# Sequence changes in a minibinder against a fungal ADF-H domain

## The starting design

The starting design was a 79-residue minibinder modelled against an ADF-H domain-containing protein from Dikarya. All structures and binding outcomes described here were predicted, and none was measured.

Target sequence: MSSNLYTFSSVVLSNIKKFRFESIKSDSLQASIYKINKDSYEIEQEEIDDDDDIDSVELLVEELPDNQPRYIILSYPYKTNDNRLKTPLVLIYWIPPTTSQQYKMLYAGAVEIFRDKAGVNKLIKIEDEEEFESLDELIKD

Starting binder sequence: GYTVEELEELIRDAAENRRDMERRYAEFEAEVERAIRNGELSPEEERDKRLQLRDPKGGIEFGRAYYEELEALLRRLQQ

Folding the sequences together gives this model.
């Protein structure tokens, strides 16, 4: 059945699965960023230059547009008080304040199907860059 | 604040964007109904299609609420 409202290519779905699998093995922060084509409703993975590997929250914020939403799958490794490594996966739903009505509608309609395809339970909605300063608390809560 | 002219443009854009998404949703819903009727979907595929039918309603409802807010503001400016 080829009829879908929002479309995920097999390459995008494969890349999501690969990201989830590889992030479990790493003690470094990793992120992958996705966008929706407003004309086709296709979910696309955002290309990151080889020189711009995202290994910190600060670098993640630098990659985000200031006027369009994004979905981010984030692997957030940290050590607990008893020195155990945890690597939670979270979905960040980035919706900056200057987002158009069209993009707000488009992304609101796909966020749950994206979460289902990504296999990630925790969803964190972020509307302002300053909210990333609270990300550690939001993830560990 | 918005001028009347700017607000009228926003209202036109909001209405157009909403109609486009509603049209796409309706076409998708009709195709899903046809596929179910014809026995073309596995249980997993049907679950996936039903999720896709549920979630865009939120985007459509947002668009309706936004449109109504703009219309209310325009009415106040024209009093």
């Amino acid at each position: 059945m080829s009829s879908n409202l929002y479309t995920f290519s097999s390459v995008v779905l494969s890349n999501i699965k690969k990201f989830r699998f590889e992030s479990i093995k790493s003690d470094s922060l990793q992120a992958s960023i996705y966008k929706i084509n407003k004309d086709s409703y296709e979910i696309e993975q955002e290309e990151i230059d080889d020189d711009d590997d995202i290994d910190s929250v600060e670098l993640l914020v630098e990659e985000l547009p200031d006027n369009q939403p994004r979905y981010i799958i984030l692997s957030y490794p940290y050590k607990t008080n008893d020195n155990r490594l945890k690597t939670p996966l979270v979905l960040i739903y980035w919706i900056p304040p200057t987002t158009s009505q069209q993009y707000k509608m488009l992304y609101a309609g796909a966020v749950e199907i994206f979460r289902d395809k990504a296999g990630v339970n925790k969803l964190i909605k972020i509307e302002d860059e300053e909210e990333f300063e609270s990300l550690d608390e939001l993830i560990k809560d | 604040g918005y001028t009347v002219e700017e607000l009228e443009e926003l209202i036109r854009d909001a209405a157009e964007n909403r109609r486009d998404m509603e049209r796409r949703y309706a076409e998708f819903e009709a195709e899903v109904e046809r596929a179910i009727r014809n026995g073309e979907l596995s249980p997993e595929e049907e679950r996936d299609k039903r999720l896709q039918l549920r979630d865009p309603k939120g985007g459509i409802e947002f668009g309706r609420a936004y449109y109504e807010e703009l219309e209310a503001l325009l009415r106040r400016l024209q009093q």

Two binder helices formed the interface. Helix 1 laid Asn17, Arg18 and Met21 against the target's helical Gln101, Gln102 and Met105, and reached the target's Asp39 and Tyr41 with Arg24. Its Phe28 rested on the target's N-terminal loop, from Ser3 to Leu5. Helix 2 met the same loop and the target's helical surface from Gln101 to Lys117.

Each trial changed the parent sequence, meaning the best design up to that point, and was compared with it.

## Trial 1: p.Gly63Asn

The p.Gly63Asn variant was predicted to bind less strongly. Gly63, in helix 2, had only grazed the target's Gln101 and Met105. Asparagine packed against Met105, but the binder's Asn17 switched its hydrogen bond from target Gln101 to Gln102, and its Asp55 lost one to the backbone of target Ile113. The added side chain may have crowded a close approach.

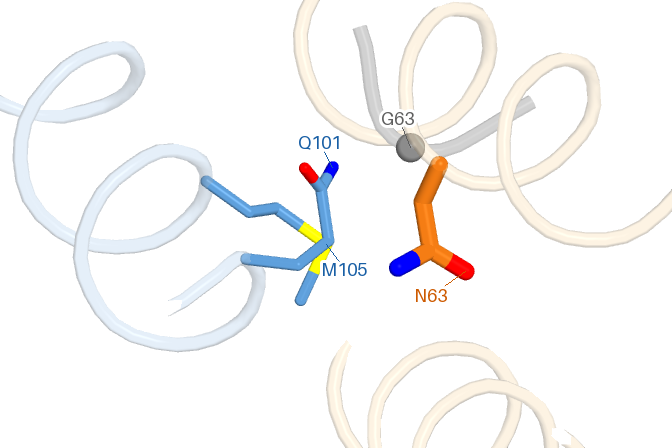
The p.Gly63Asn change near target Gln101 and Met105, with the old side chain gray, the new one orange and target residues blue. The close-ups each come from a single predicted structure, whose polar contacts are dashed; some don't hold up in repeat predictions, and the text doesn't count them.

## Trial 2: p.Gln52Val and p.Phe62Tyr

With p.Gln52Val and p.Phe62Tyr, both in helix 2, the variant was predicted to bind the target more strongly than the parent sequence. Gln52 had hydrogen-bonded to the target's Asn4 and Leu5 backbone. Valine gave up those bonds and packed against target Leu5, Tyr6 and Ile113, a hydrophobic cluster that plausibly suited it better. Tyr62 kept phenylalanine's packing on target Lys104 and added a hydrogen bond to it. Neither change could be credited alone, and both were carried forward.

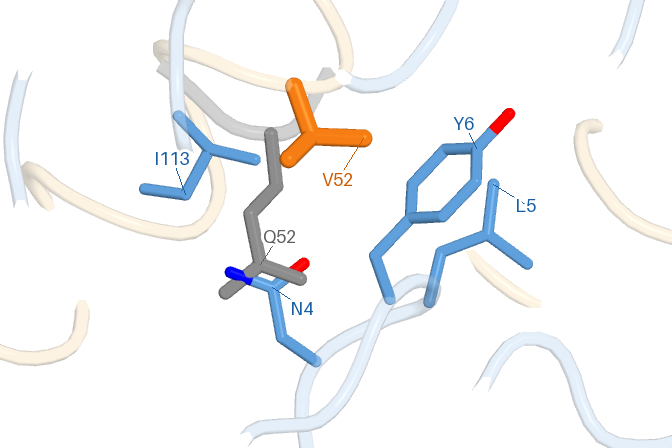
The p.Gln52Val change beside target Asn4, Leu5, Tyr6 and Ile113.

## Trial 3: p.Asn17Asp and p.Phe28Lys

The predicted effect of p.Asn17Asp with p.Phe28Lys on affinity was strongly detrimental. In helix 1, Asn17 had hydrogen-bonded to target Gln101, and Phe28 had covered target Asn4 and Leu5. With both replaced by charged residues, the binder could not be placed reliably, so no new contacts could be interpreted.

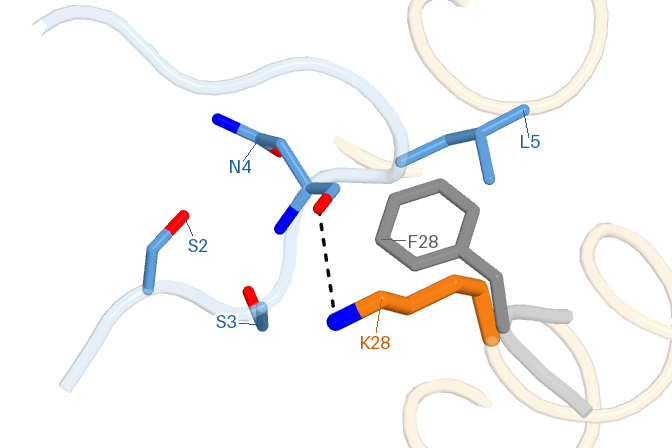
The p.Phe28Lys change with target Ser2, Ser3, Asn4 and Leu5.

## Trial 4: p.Gly63Asn

On the updated parent sequence, p.Gly63Asn was again expected to weaken binding. Asparagine packed on target Met105 as before, and this time the backbone of binder Ala14 lost its hydrogen bond to target Gln101. In both backgrounds, therefore, filling this space disturbed bonding to Gln101.

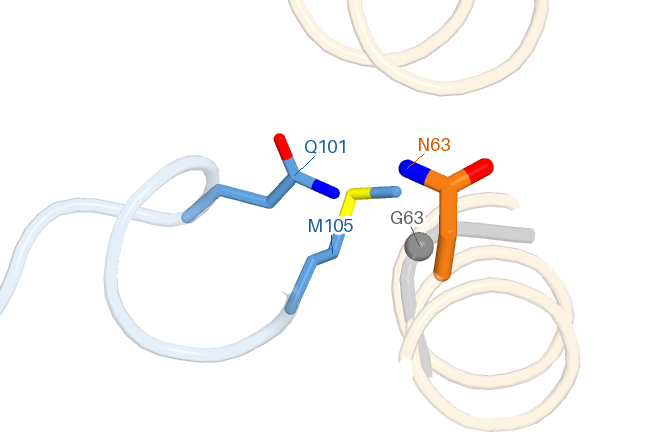
The p.Gly63Asn change beside target Gln101 and Met105.

## Trial 5: p.Phe28Pro and p.Glu44Asp

The variant carrying p.Phe28Pro and p.Glu44Asp was modelled as binding far less strongly than the parent sequence. Proline contacted target Ser3 instead of Asn4 and Leu5. In helix 2, Asp44 lost glutamate's marginal contact with target Lys117, and the salt bridge from binder Arg47 to target Asp116 disappeared. Proline removes the aromatic ring and can distort a helix, making it a plausible cause, although it was not tested alone.

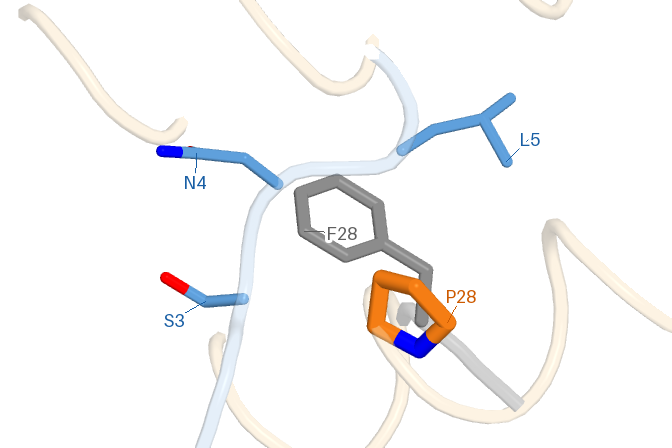
The p.Phe28Pro change beside target Ser3, Asn4 and Leu5.

## Trial 6: p.Phe28Lys

By itself, p.Phe28Lys was expected to be highly detrimental to affinity. Lysine still lay against target Asn4 and Leu5 and also reached Ser3, but binder Asp48 and Lys49 lost hydrogen bonds to that loop, while Lys49 gained another. A flexible, charged chain probably covered Leu5 less well than a flat ring. This change alone could account for much of the loss in trial 3.

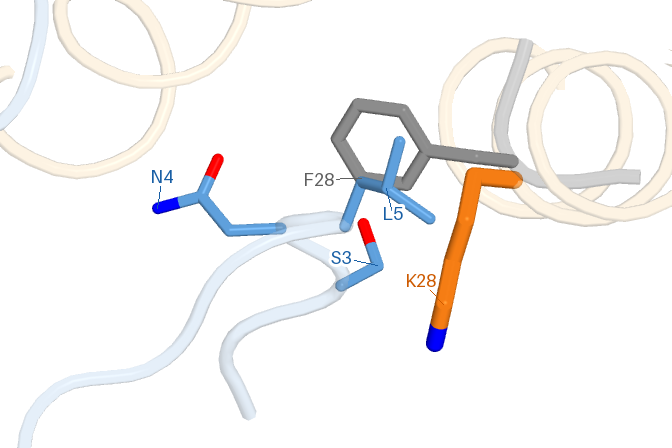
The p.Phe28Lys change against target Ser3, Asn4 and Leu5.

## Trial 7: p.Leu51Phe and p.Gly58Glu

The variant with p.Leu51Phe and p.Gly58Glu was predicted to bind much less strongly. In helix 2, Phe51 met the same target residues as leucine (Glu112, Ile113 and Asp116), and Glu58, like glycine, only brushed target Ala108. However, binder Asp48 lost its packing on target Ile113, and Val52 its packing on target Tyr6. The larger ring may have displaced these neighbors, but the added charge could also have contributed.

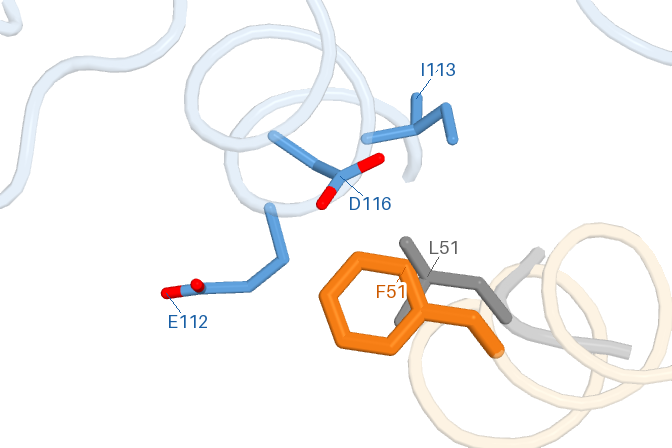
The p.Leu51Phe change beside target Glu112, Ile113 and Asp116.

## Trial 8: p.Asn17Asp

Assessed alone, p.Asn17Asp gave predicted binding about as strong as that of the parent sequence, which was kept. Aspartate retained the packing on target Gln102 but lost the hydrogen bond to Gln101, as did the backbone of binder Ala14. Those bonds appeared dispensable, so their loss probably did not fully explain the results at Gly63.

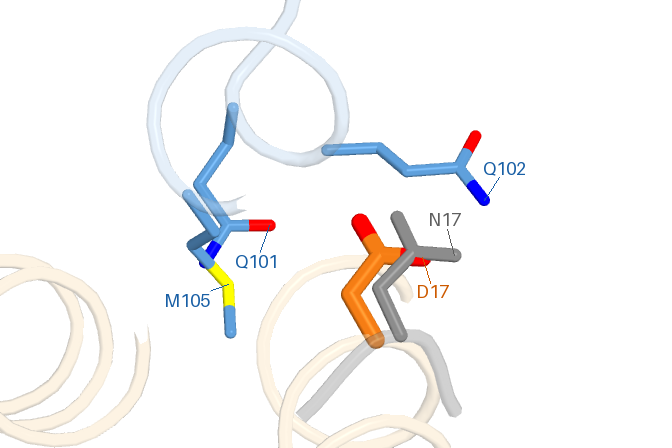
The p.Asn17Asp change near target Gln101, Gln102 and Met105.

## Trial 9: p.Gly58Tyr and p.Gly59Val

Little effect on affinity was expected from p.Gly58Tyr with p.Gly59Val. Both helix 2 glycines had lain at the edge of contact with the target. Tyr58 made no lasting contact, whereas Val59 packed on target Met105 and Ala108. The pair was accommodated without clear benefit and was not retained.

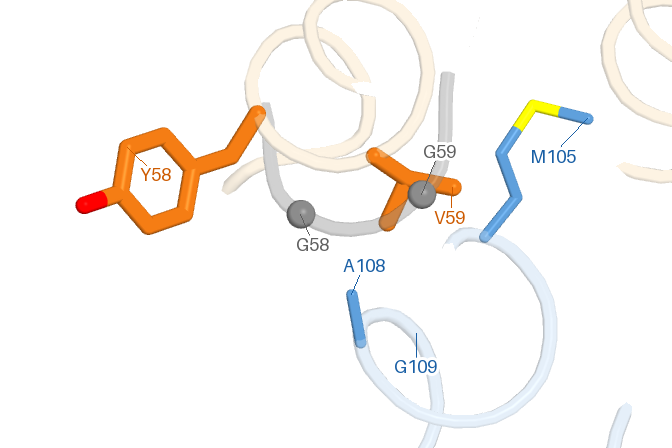
The p.Gly59Val and p.Gly58Tyr changes near target Met105, Ala108 and Gly109.

## Trial 10: p.Arg24Gln and p.Tyr62Phe

The variant combining p.Arg24Gln with the reversion p.Tyr62Phe was expected to bind far less strongly. Arg24 had hydrogen-bonded to the backbone of target Asp39 and packed on Tyr41. The binder now adopted a different pose, with Gln24 against target Gln101, Lys104, Met105 and Ala108, and residue 62 moved from target Lys104 to Ile113. The starting design had held its pose with Phe62, which suggested, without proving, that the arginine mattered more.

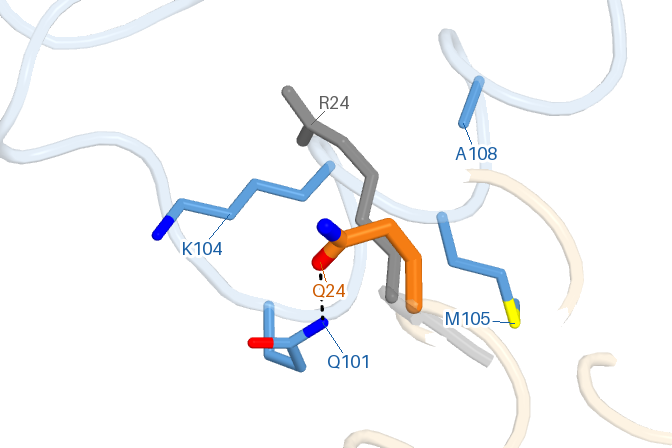
The p.Arg24Gln change near target Gln101, Lys104, Met105 and Ala108, with the old binder superposed on the new pose.

## Trial 11: p.Leu10Met

The p.Leu10Met variant was predicted to bind about as strongly as the parent sequence. Neither hydrophobic side chain at this helix 1 position made sustained contact with the target, and the change was not kept.

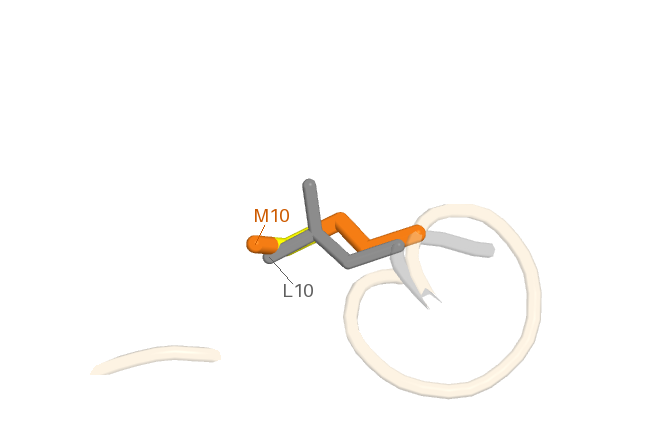
The p.Leu10Met change, with no target residue near enough to be drawn.

## Trial 12: p.Pro56Ala

The computed effect of p.Pro56Ala on affinity was highly beneficial. Pro56 had no stable target contact in the parent sequence, and alanine only grazed target Leu5 and Gly109. Elsewhere, binder Phe28, Lys49 and Asp55 gained contacts with target Ser3, Asn4 and Gly109, respectively, while others were lost. These exchanges did not readily explain so large a gain. Alanine restores the backbone NH that proline lacks, and may have let helix 2 sit more regularly. The change was carried forward.

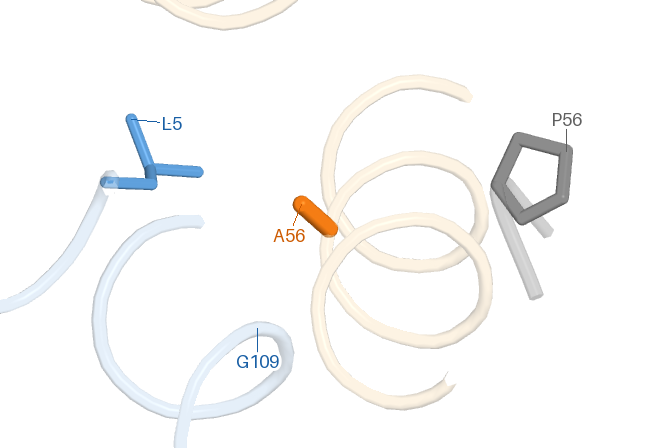
The p.Pro56Ala change near target Leu5 and Gly109, with the old binder superposed on the new pose.

## Trial 13: p.Phe28Lys

In the Ala56 background, the p.Phe28Lys variant was predicted to bind less strongly. Phenylalanine had covered target Ser3, Asn4 and Leu5, whereas lysine reached only Leu5. Binder Lys49 also lost its hydrogen bond to the backbone of target Ser3. The penalty was smaller than in trial 6, but again suggested that this loop favored the ring.

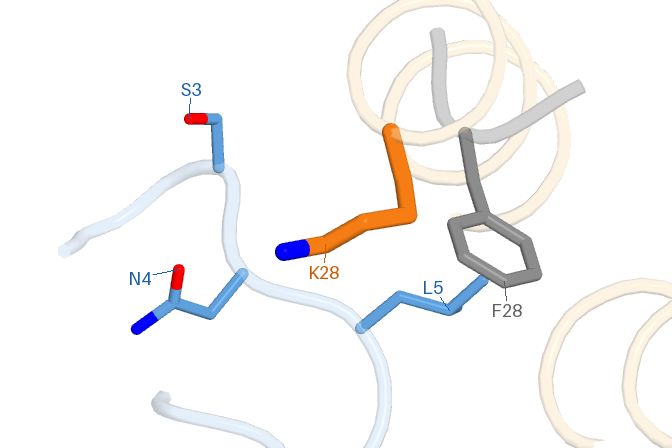
The p.Phe28Lys change next to target Ser3, Asn4 and Leu5.

## Trial 14: p.Asp55Ser

With p.Asp55Ser, modelled binding to the target roughly matched that of the parent sequence. Asp55, in helix 2, had packed on target Gly109 and Glu112. Serine hydrogen-bonded to the target backbone at Gly109, Glu112 and Ile113, but binder Phe28 lost contact with target Ser3 and Asn4. Gains and losses may have cancelled, and aspartate was kept.

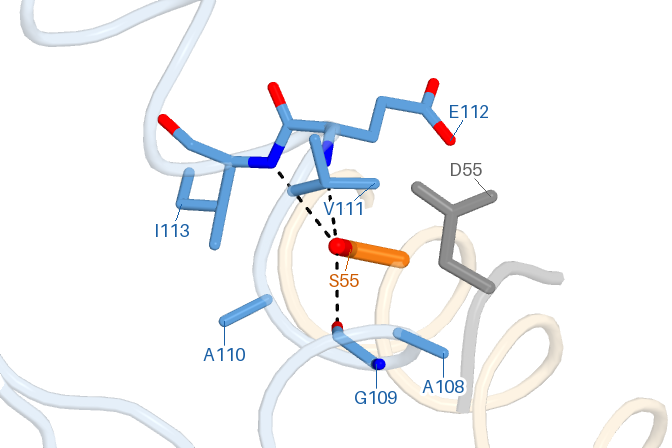
The p.Asp55Ser change along the target helix from Ala108 to Ile113.

## Trial 15: p.Asp48Gly

No appreciable effect on affinity was predicted for p.Asp48Gly. Asp48, in helix 2, had packed on target Ile113 and formed a salt bridge with Lys117, but also lay near the like charge of target Asp116. Glycine, which only skimmed Ile113, removed attraction and repulsion together, perhaps explaining the balance. It was not adopted.

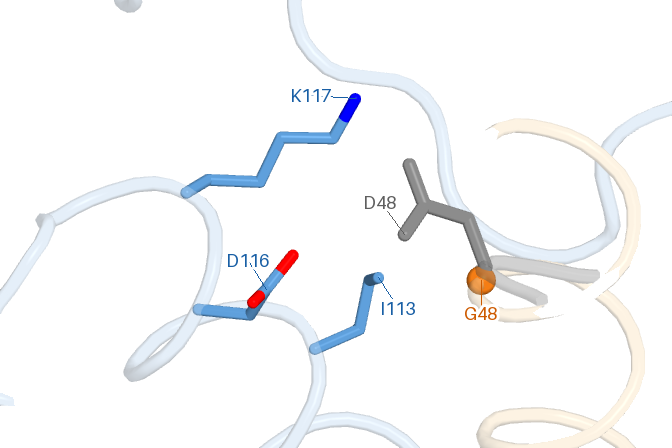
The p.Asp48Gly change near target Ile113, Asp116 and Lys117.

## Trial 16: p.Arg24His

The p.Arg24His variant was computed to bind much less strongly. Histidine packed on target Tyr41 and Leu5 but lost the hydrogen bond to the Asp39 backbone. The pose shifted, separating binder Val52 from target Tyr6 and binder Tyr62 from target Gln101. Like glutamine, histidine is shorter than arginine and largely uncharged, and it apparently could not anchor helix 1 in the same way.

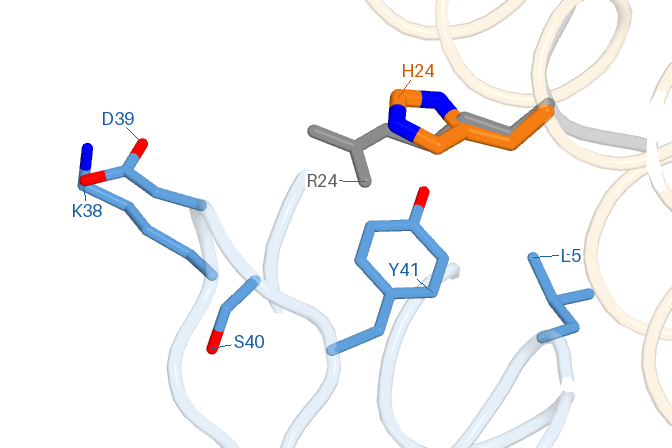
The p.Arg24His change near target Leu5 and the stretch from Lys38 to Tyr41.

## The final design

The best design came from trial 12 and carried p.Gln52Val, p.Pro56Ala and p.Phe62Tyr. It was predicted to bind far more strongly than the starting design, through a confidently modelled interface.

Final binder sequence: GYTVEELEELIRDAAENRRDMERRYAEFEAEVERAIRNGELSPEEERDKRLVLRDAKGGIEYGRAYYEELEALLRRLQQ

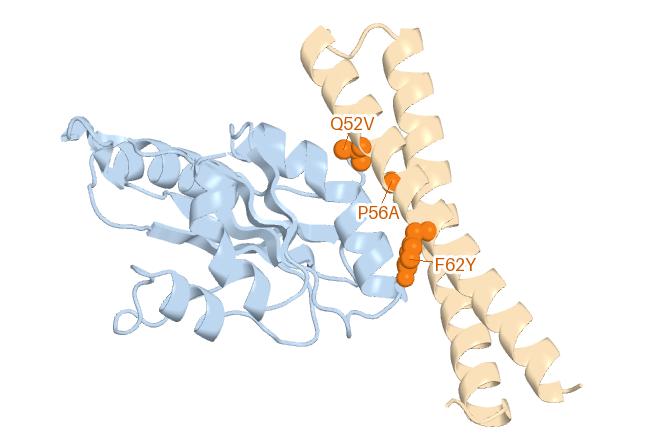
The final complex, with the target pale blue, the binder pale orange and side chains that differ from the start shown as orange spheres.

## What this target wants from a binder

The predictions favored two anchors on binder helix 1: a long, positively charged arginine at 24 reaching the target's Asp39 backbone and Tyr41, and an aromatic ring at 28 covering the target's N-terminal loop. On helix 2, they favored helix-forming alanine over proline at 56. They also favored, as a pair, a compact hydrophobic valine at 52 against target Leu5, Tyr6 and Ile113 and a hydroxyl-bearing tyrosine at 62 beside target Lys104.

Binder positions 10, 17, 48 and 55 tolerated the changes tried, as did 58 and 59 with tyrosine and valine, and extra contacts did not by themselves improve predicted binding. The predictions argued against shortening Arg24, replacing Phe28 with lysine, putting asparagine in place of Gly63, and combining Pro28 with Asp44 or Phe51 with Glu58.